# Tuning an antibody Fv against the B chain of E. coli heat-labile enterotoxin IIA

Target, the enterotoxin IIA B chain: QVYAGVSEHFRNICNQTTADIVAGVQLKKYIADVNTNTRGIYVVSNTGGVWYIPGGRDYPDNFLSGEIRKTAMAAILSDTKVNLCAKTSSSPNHIWAMELDRES

Starting Fv, numbered sequentially along each chain: VH: QVQLVQSGAEVKKPGASVKVSCKASGYTSTYQKIHWVRQAPGQGLEWIGYINMYDGSTYYNQKFKNRVTMTRDTSTSTAYMELSRLRSEDTAVYYCARNDYSDSKGSPYSIIWGQGTTLTVSS VL: DIQMTQSPSSLSASVGDRVTITCKASQSVSYMPFDLLNWYQQKPGKAPKLLIYAASSLASGVPSRFSGSGSGTDFTLTISPVQAEDFATYYCQQDLTFPLTFGAGTKLELK

A model of the two together, with the target as the first chain:
């Protein structure tokens, strides 16, 4: 049961980075902010945690970060949990990868 | 509060092996990496590698690759680091550490360190 | 591997002084636009304690007299005002990629 809900591929890609897996996150809010100093996409979990989805004009792979934003929106609208590969020692916490877990 | 409690000091001869344990108390997540870091007397900090408590996967600093093995026991929330073919330069304090975070933007990040395990390698 | 170079290796200061410690990375530690650079304090016989993460963010429970700045490859830890309990060794550490690497340390001695 320990590995239920987090795919082997997702574990493999995250383990090769300095980020950590945060499994089974319930996202409730999606914030799109265009203010100059705080611009970005943020998602908020059911416990009130705020996560930043990297992207925007200056982000190197902005197309791929757009897919993370789509995944987050789908999770919120379907009330489906996500697994995160997250850099929790960043400010704010950054989502480096996201896995939608339909079985949640 | 999460605490990391390590096994006691060890004295070993060159060529032997040592296995240090790191038990998480109050631990509520199995998805975190447990990192191992050492510090020789009067020297700086040196990262050895990590073990992922979730699936047991490891990543070793190349310097130690052929001499270090990390394992874990999920039922006791304990990580282990074994160093083999010991040399006098392996004399050091060995620490385990993990991230301590919240999914709330208002909660500052920190790191939980074990108390350290002193290893002395001498003839 | 990213090498971290700290300076100075040691310094002396009086209580109330402002001190700065620098750390230079051999290549950028930026995960744009953020810098993955930590600062630790270590007292003799104790485990390191995280002071600063992400170059400038205070860790839990750390007094505001500690601050971090810099970007890319060049970073600074500032202690102002220095207190008697700040006698310790300070390490920078990059948190971008494995292997994780530390600076050699800066020993702060109180006069």
């Amino acid at each position: 049961q320990v590995y239920a809900g987090v795919s082997e591929h997702f574990r493999n890609i995250c383990n090769q980075t300095t980020a950590d897996i945060v499994a089974g996150v319930q996202l409730k809010k999606y914030i799109a902010d265009v203010n100059t100093n705080t611009r970005g996409i943020y998602v908020v979990s059911n416990t009130g945690g705020v996560w930043y989805i990297p992207g925007g004009r200056d982000y190197p792979d902005n197309f791929l970060s757009g897919e993370i934003r789509k995944t987050a929106m789908a999770a919120i609208l379907s009330d489906t949990k996500v697994n995160l590969c997250a850099k929790t020692s960043s400010s704010p916490n950054h989502i480096w990868a996201m896995e939608l877990d339909r079985e949640s | 509060q999460v605490q990391l409690v390590q096994s006691g000091a060890e004295v070993k001869k060159p060529g032997a092996s040592v296995k240090v344990s790191c038990k998480a108390s109050g631990y509520t997540s199995t998805y975190q990496k447990i990192h191992w870091v050492r510090q020789a007397p009067g020297q700086g900090l040196e990262w050895i590698g990590y073990i992922n408590m979730y699936d047991g996967s490891t990543y070793y600093n190349q310097k130690f690759k052929n001499r270090v093995t990390m394992t874990r026991d999920t039922s006791t929330s304990t990580a282990y680091m074994e160093l083999s073919r010991l040399r006098s330069e392996d004399t050091a304090v060995y620490y385990c550490a993990r991230n301590d975070y919240s999914d709330s933007k208002g909660s500052p990040y920190s790191i939980i360190w074990g108390q350290g395990t002193t290893l002395t390698v001498s003839s | 591997d990213i090498q971290m170079t700290q300076s100075p290796s040691s310094l002396s200061a009086s209580v109330g002084d402002r001190v700065t410690i620098t750390c230079k990375a051999s290549q950028s530690v930026s995960y744009m636009p953020f810098d993955l650079l930590n600062w630790y304090q270590q007292k003799p016989g104790k485990a390191p304690k995280l002071l600063i993460y992400a170059a400038s963010s205070l860790a839990s429970g750390v007094p505001s007299r500690f601050s971090g700045s810099g970007s890319g490859t060049d970073f600074t830890l500032t202690i102002s005002p220095v207190q008697a309990e700040d006698f310790a060794t300070y390490y920078c550490q990059q948190d971008l990629t494995f292997p994780l690497t530390f600076g050699a340390g800066t020993k702060l001695e109180l006069k």

All structures and binding outcomes here are computed, and none has been measured.

## Step 1: heavy Y31→I/Y50→T/Y109→Q

The predicted effect of heavy Y31→I/Y50→T/Y109→Q on binding is negative. In the starting design, heavy Y31 rests against target I21 and A23, heavy Y50 hydrogen-bonds to the target N15 backbone, and heavy Y109 covers target T88 and S89. The variant cannot be placed reliably, so blaming those lost tyrosine contacts is an inference. The starting design remains the parent, the one the next step builds on.

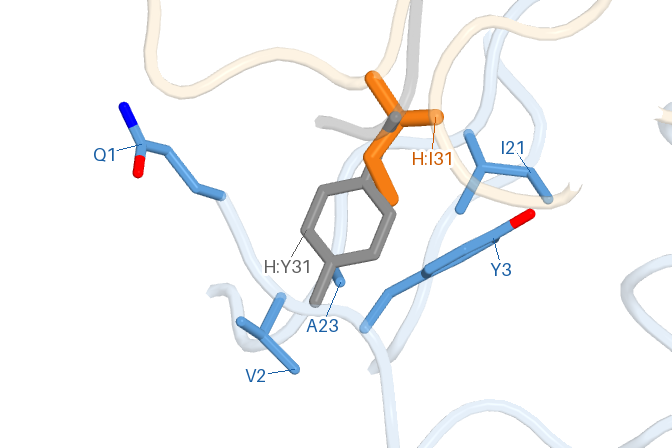
Heavy Y31→I near target I21 and A23, with the old side chain gray, the new one orange and target residues blue. Only one of the repeated predictions is pictured each time, with dashes for its possible hydrogen bonds; the text counts only contacts that most of the models share.

## Step 2: heavy Q32→R/N52→L, light M32→Y

So here's the deal with heavy Q32→R/N52→L plus light M32→Y: it is predicted to bind better. Heavy R32 grazes target I21, where the glutamine had no stable contact. Heavy L52 trades a hydrogen bond to target N15 for glancing contact with R11, N15 and I21. Light Y32 leaves target D58 and P60 and brushes Y52, Y59 and H94. These faint contacts don't explain the gain. All three replacements carry forward.

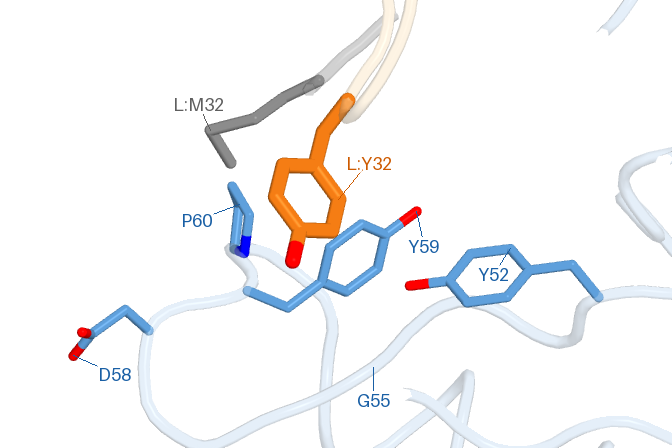
Light M32→Y among target Y52, D58, Y59 and P60.

## Step 3: heavy Y101→L, light D95→Y/L96→Y

With heavy Y101→L and light D95→Y/L96→Y present, modelled binding is probably diminished. Heavy L101 keeps target V22 and W51 but exchanges T88 for A86. In CDR-L3, light Y95 loses the salt bridge to target K87 and the hydrogen bond to S89, though it bonds to the T88 backbone. Light Y96 loses a backbone bond to target T18. The missing charge pair is a plausible cost, and the parent stays.

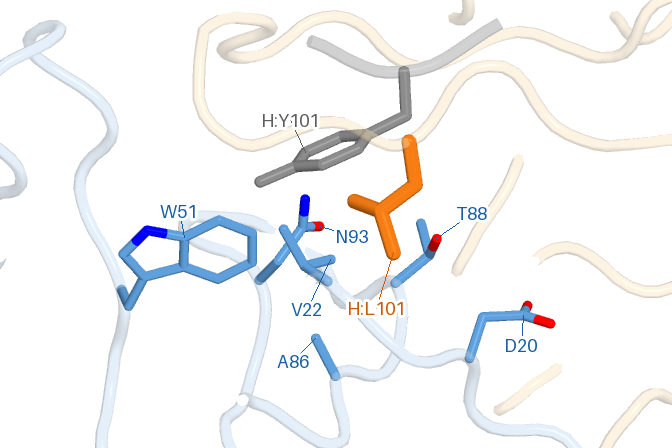
Heavy Y101→L beside target V22, W51, A86 and T88.

## Step 4: heavy Y54→V/D103→E/I111→T

Carrying heavy Y54→V/D103→E/I111→T, the Fv is expected to bind like the parent, which is kept. Heavy V54 contacts target Y3 instead of R11. Heavy E103, one methylene longer than aspartate, gives up side-chain hydrogen bonds to target S45, T47 and W51, keeps its backbone bond to T47 and leans on V22. The new packing may offset those losses. Heavy 111 has no lasting contact either way.

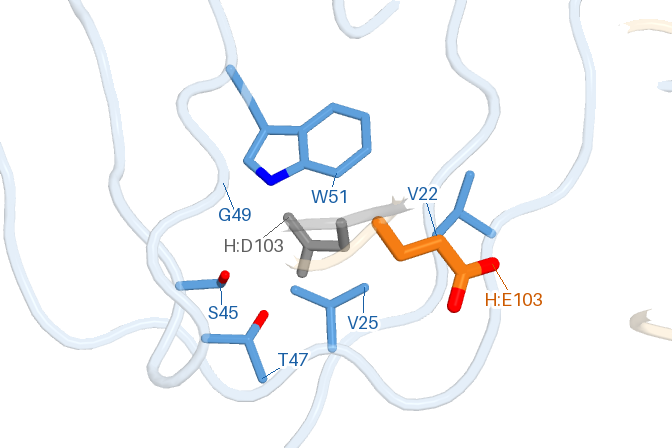
Heavy D103→E with target V22, S45, T47 and W51.

## Step 5: heavy D103→E, light Y31→L/F34→N

Here's my read on heavy D103→E with light Y31→L/F34→N: probably no real difference in predicted affinity. Heavy E103 behaves as before. Light L31 has no hydroxyl to bond with target Y59, but lies against H94 and W96. Where light F34 simply rested on target H94, the new amide hydrogen-bonds to it and to the target S91 backbone. Gains and losses may cancel, and nothing carries forward.

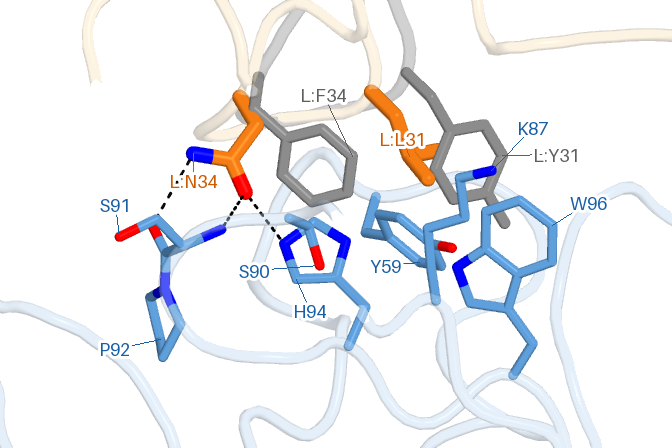
Light Y31→L/F34→N near target Y59, S91, H94 and W96.

## Step 6: heavy D55→S, light L36→W/D95→W

The computed effect of heavy D55→S with light L36→W/D95→W is strongly negative. Heavy S55 loses the salt bridge to target R11, and light W95 loses the one to target K87 despite keeping its backbone bonds. Light W36 adds target H94 to the leucine's contacts with K87 and W96. Leaving basic target residues without acidic partners probably hurts, though the added bulk could too. The parent stands.

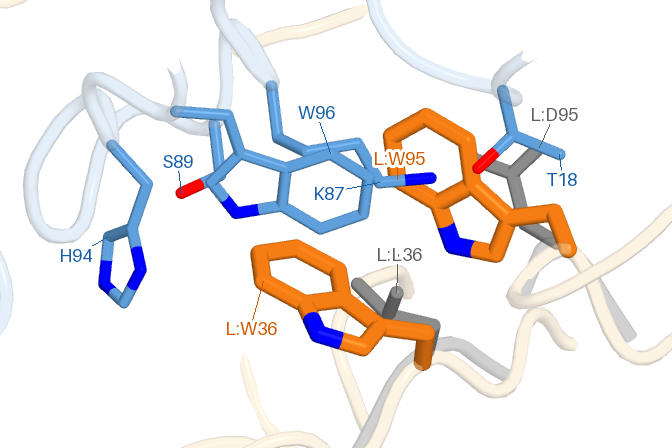
Light L36→W/D95→W around target T18, K87, H94 and W96.

## Step 7: heavy Y31→M/K33→Y/Y54→Q

The deal with heavy Y31→M/K33→Y/Y54→Q is that predicted binding gets worse, so it is dropped. Heavy K33 donates hydrogen bonds to the backbone of target T17 and A19, whereas tyrosine bonds to target N15 and sits against D20. Heavy M31 keeps target I21 but loses V6 and A23, heavy Q54 leaves target R11, and both reach target Y3. Backbone carbonyls suit a cationic donor, so losing the lysine may matter.

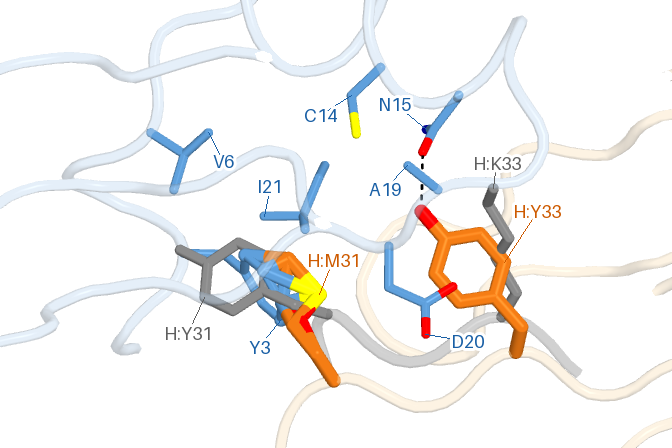
Heavy Y31→M/K33→Y near target Y3, N15, D20 and I21.

## Step 8: heavy S104→H, light T97→N/F98→Q

In the presence of heavy S104→H and light T97→N/F98→Q, modelled binding appears diminished. Light F98 lies across target Q16, T17 and T18, which glutamine only skims. Light 97 stays marginal. Heavy H104 gains a bond to the target G48 backbone, but neighbouring heavy D103 loses bonds to target S45 and T47. Either the missing ring or a disturbed CDR-H3 could be responsible. The parent is unchanged.

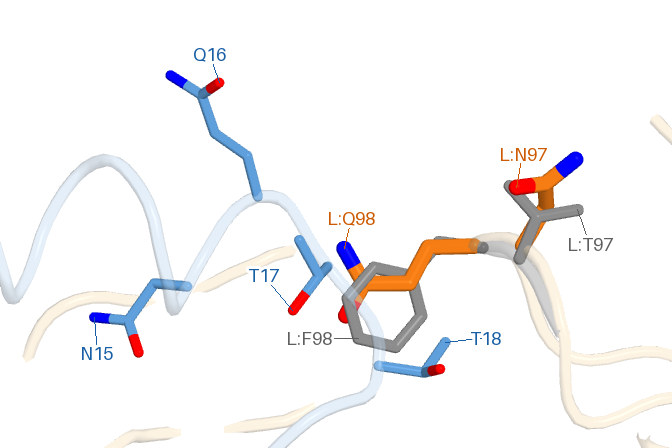
Light T97→N/F98→Q alongside target N15 through T18.

## Step 9: heavy Y54→E/S57→V

Carrying heavy Y54→E/S57→V, the Fv is predicted to bind like the parent. Heavy 54 moves from target R11 to V2, and heavy V57 lacks the hydroxyl that bonded to target N15. These CDR-H2 contacts look dispensable, perhaps because heavy Y31 now reaches target R11. Neither replacement is kept.

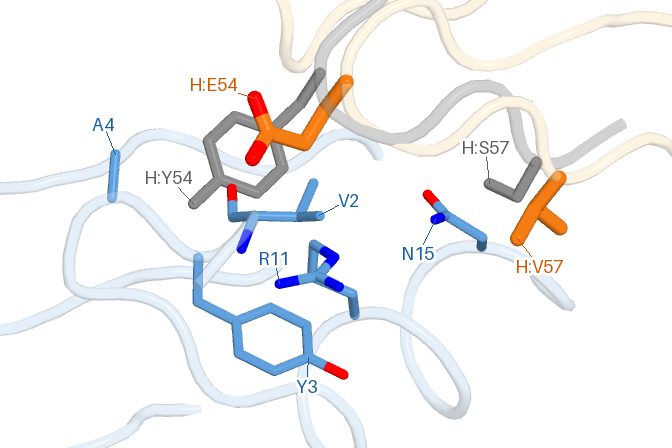
Heavy Y54→E/S57→V with target V2, R11 and N15.

## Step 10: heavy K33→T, light P33→T/D95→L

My read on heavy K33→T with light P33→T/D95→L: a large predicted loss in affinity. No dependable bound structure emerges. Threonine is presumably too short to reach the target T17 and A19 backbone as heavy K33 does, and light L95 cannot form a salt bridge with target K87. Light P33 only grazed target Y52 and H94. The parent stays.

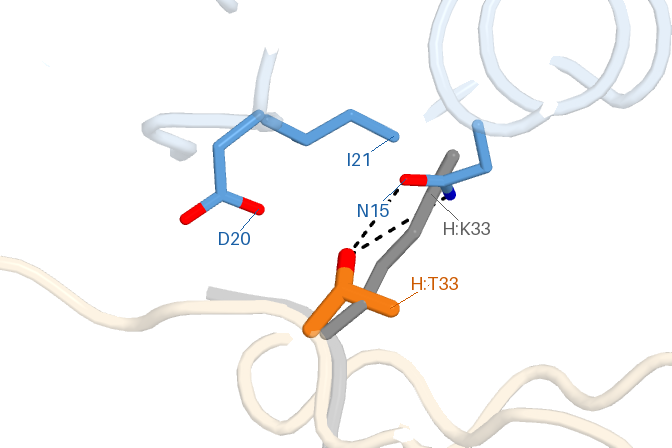
Heavy K33→T near target N15, D20 and I21, with the old binder laid onto the new pose.

## Step 11: light F34→H/L36→W/L100→Q

The effect of light F34→H/L36→W/L100→Q on computed binding is negative. Light H34 still meets target H94, and light Q100 still just brushes target T18. Light W36 keeps target K87 and W96 and adds S90 and H94, yet light A54 loses target S90 and heavy D103 loses its bond to target S45. The indole may unsettle the fit, although it is never tested alone. The set is discarded.

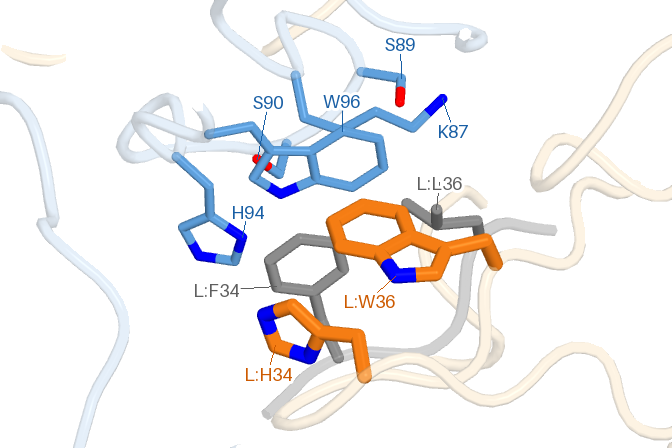
Light F34→H/L36→W beside target K87, S90, H94 and W96.

## Step 12: heavy K33→R/L52→V, light Y31→K

Here's the deal with heavy K33→R/L52→V plus light Y31→K: expected binding is about the same. The guanidinium of heavy R33 extends the lysine's backbone bonding to target C14, N15 and T18, and forms a salt bridge with D20. Meanwhile light K31 loses the bond to target Y59, heavy V52 only skims target N15, and heavy S57 lets go of that residue. These losses may mask a benefit from arginine. The parent is retained.

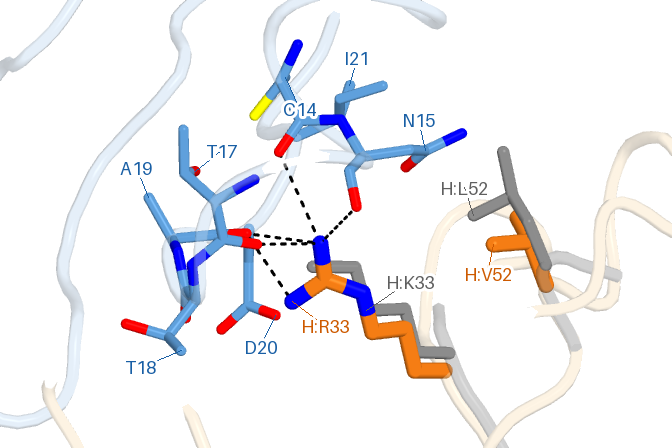
Heavy K33→R/L52→V with target C14, N15, T17, A19 and D20.

## Step 13: heavy Y101→F, light Y32→F

With heavy Y101→F and light Y32→F, predicted binding appears unaffected. Heavy F101 holds target V22, W51 and T88 and adds N93, while light F32 settles more firmly against target Y59. Both rings remain, and their hydroxyls seem to contribute little. Neither replacement carries forward.

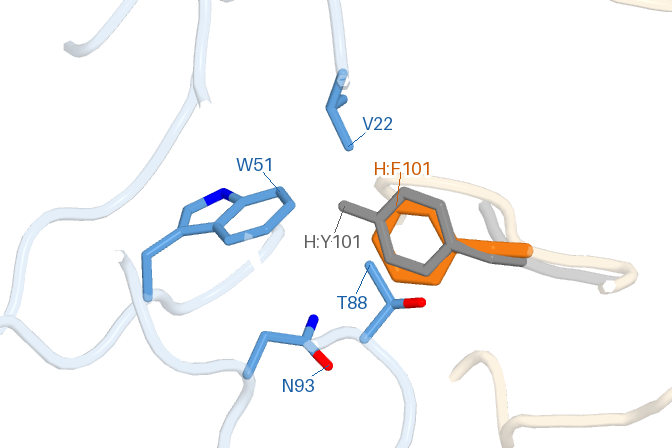
Heavy Y101→F among target V22, W51, T88 and N93.

## Step 14: heavy Y54→W, light A54→L/L96→N

Carrying heavy Y54→W and light A54→L/L96→N, the Fv is modelled to bind worse than the parent, which stays. Heavy W54 keeps target R11 and adds V2 and Y3. Light L54 shifts from target S90 to S89, and light N96 loses the backbone bond to target T18. That bond uses the antibody's main chain, so its loss suggests CDR-L3 has shifted.

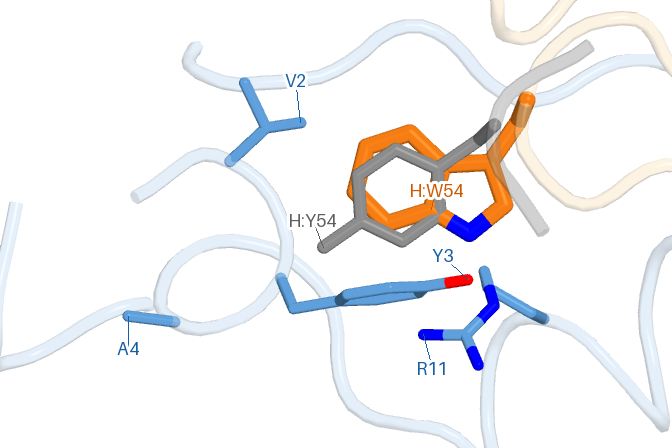
Heavy Y54→W near target V2, Y3 and R11.

## Step 15: heavy K33→T, light F34→N/A54→N

Here's my read on heavy K33→T with light F34→N/A54→N: a steep drop in computed affinity, so the parent holds. There is no trustworthy pose to inspect. Light N34 was tolerated in step 5, which points suspicion toward heavy 33 losing its reach to target T17 and A19, or light 54 outgrowing its place against target S90.

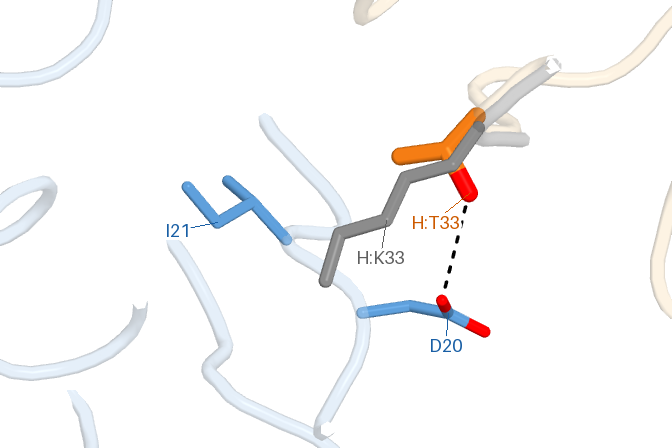
Heavy K33→T by target D20 and I21, with the old binder superimposed on the new pose.

## Step 16: heavy K33→R/S104→G, light F34→N

The predicted effect of heavy K33→R/S104→G with light F34→N is strongly positive, and this becomes the parent. Heavy R33 bonds to the backbone of target C14 as well as T17 and A19. Heavy G104 forms a main-chain bond with target G49, which serine only brushed, perhaps because glycine lets the loop approach closely. Light N34 trades ring contact with target H94 for S90 and S91, bonding to the S91 backbone.

Each replacement adds hydrogen bonding to the target's main chain. Heavy R33 and light N34 each appeared earlier without a net gain, so the glycine or the combination may be decisive, but no variant separates them.

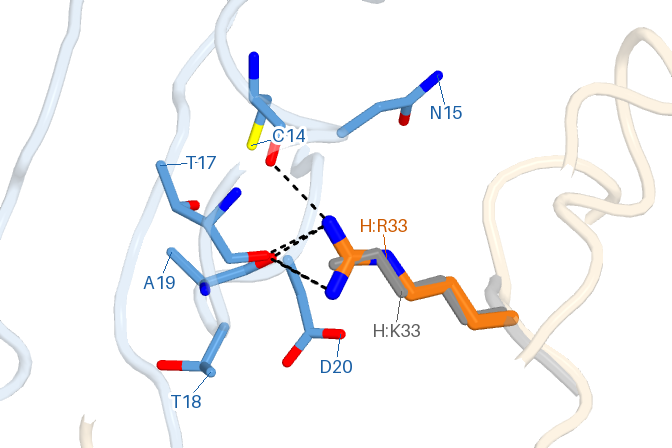
Heavy K33→R with target C14, T17, A19 and D20.

## Step 17: heavy Y101→F/S107→Q, light P33→G

The deal with heavy Y101→F/S107→Q plus light P33→G is that modelled binding stays about the same. Heavy F101 keeps target D20 and T88 but loses V22 and a bond to the I21 backbone. Heavy Q107, like the serine, finds no steady partner. Light G33 gives up target T38 and Y52. New contacts from heavy T30 and Y31 to the target's N-terminus may compensate. The parent is unchanged.

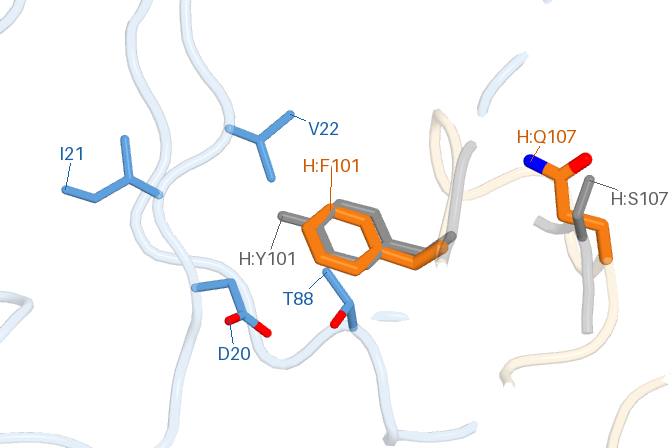
Heavy Y101→F/S107→Q with target D20, I21, V22 and T88.

## Step 18: heavy K105→P/S107→Q

In the presence of heavy K105→P/S107→Q, predicted binding appears slightly enhanced, and both are kept. Heavy P105 sits against target G48, which lysine only grazed. Heavy Q107 now contacts target G49, V50 and N93, hydrogen-bonding to N93 and the V50 backbone. The same glutamine was idle in step 17, so proline may hold CDR-H3 in a shape that brings it to the target.

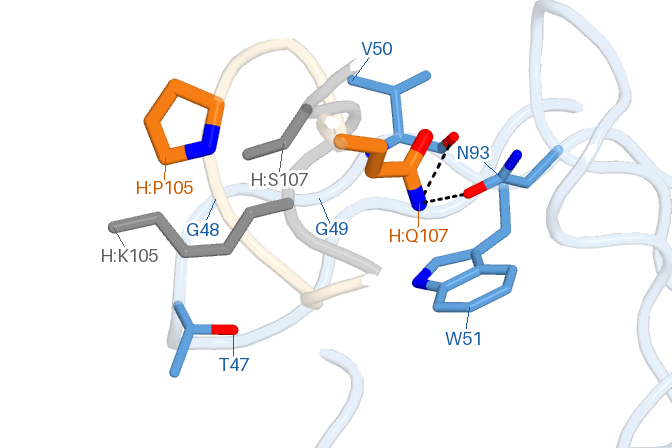
Heavy K105→P/S107→Q beside target G48, G49, V50 and N93.

## What this target wants from a binder

The best design comes from step 18 and is predicted to bind far better than the start. It carries heavy Q32→R/K33→R/N52→L/S104→G/K105→P/S107→Q and light M32→Y/F34→N.

Its sequence: VH: QVQLVQSGAEVKKPGASVKVSCKASGYTSTYRRIHWVRQAPGQGLEWIGYILMYDGSTYYNQKFKNRVTMTRDTSTSTAYMELSRLRSEDTAVYYCARNDYSDGPGQPYSIIWGQGTTLTVSS VL: DIQMTQSPSSLSASVGDRVTITCKASQSVSYYPNDLLNWYQQKPGKAPKLLIYAASSLASGVPSRFSGSGSGTDFTLTISPVQAEDFATYYCQQDLTFPLTFGAGTKLELK

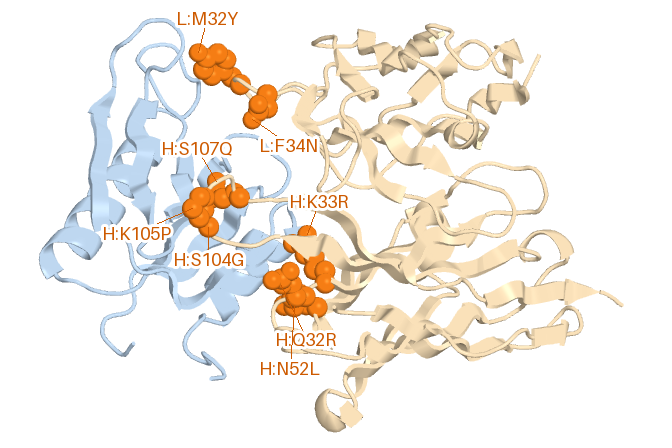
The whole final complex, with the target pale blue, the binder pale orange and side chains that differ from the start as orange spheres.

Replacements always came in groups, so single-position preferences are inferences. Above all, the predictions favor hydrogen bonds to the target's exposed backbone. That means a long cationic donor at heavy 33, with arginine reaching target C14, T17 and A19, and a small amide at light 34 for target S91. In CDR-H3, heavy G104, P105 and Q107 together fit along target G48 to V50.

They also favor keeping aspartate at light 95 opposite target K87 and, on thinner evidence, at heavy 55 opposite target R11. Aromatic rings look worth preserving at heavy 31 over target I21 and A23, at heavy 101 against target V22 and T88, and at light 98 across target Q16 to T18. Tyrosine and phenylalanine both serve at heavy 101, and heavy 54, 57 and 103 and light 31 tolerate some change.

The predictions disfavor threonine or tyrosine at heavy 33, uncharged residues at light 95, tryptophan at light 36, enlarging light A54, and replacing light L96 in ways that break its backbone bond to target T18. Every set that introduced tryptophan was predicted to bind worse, so well-placed donors and a fitting loop shape look more useful here than added bulk.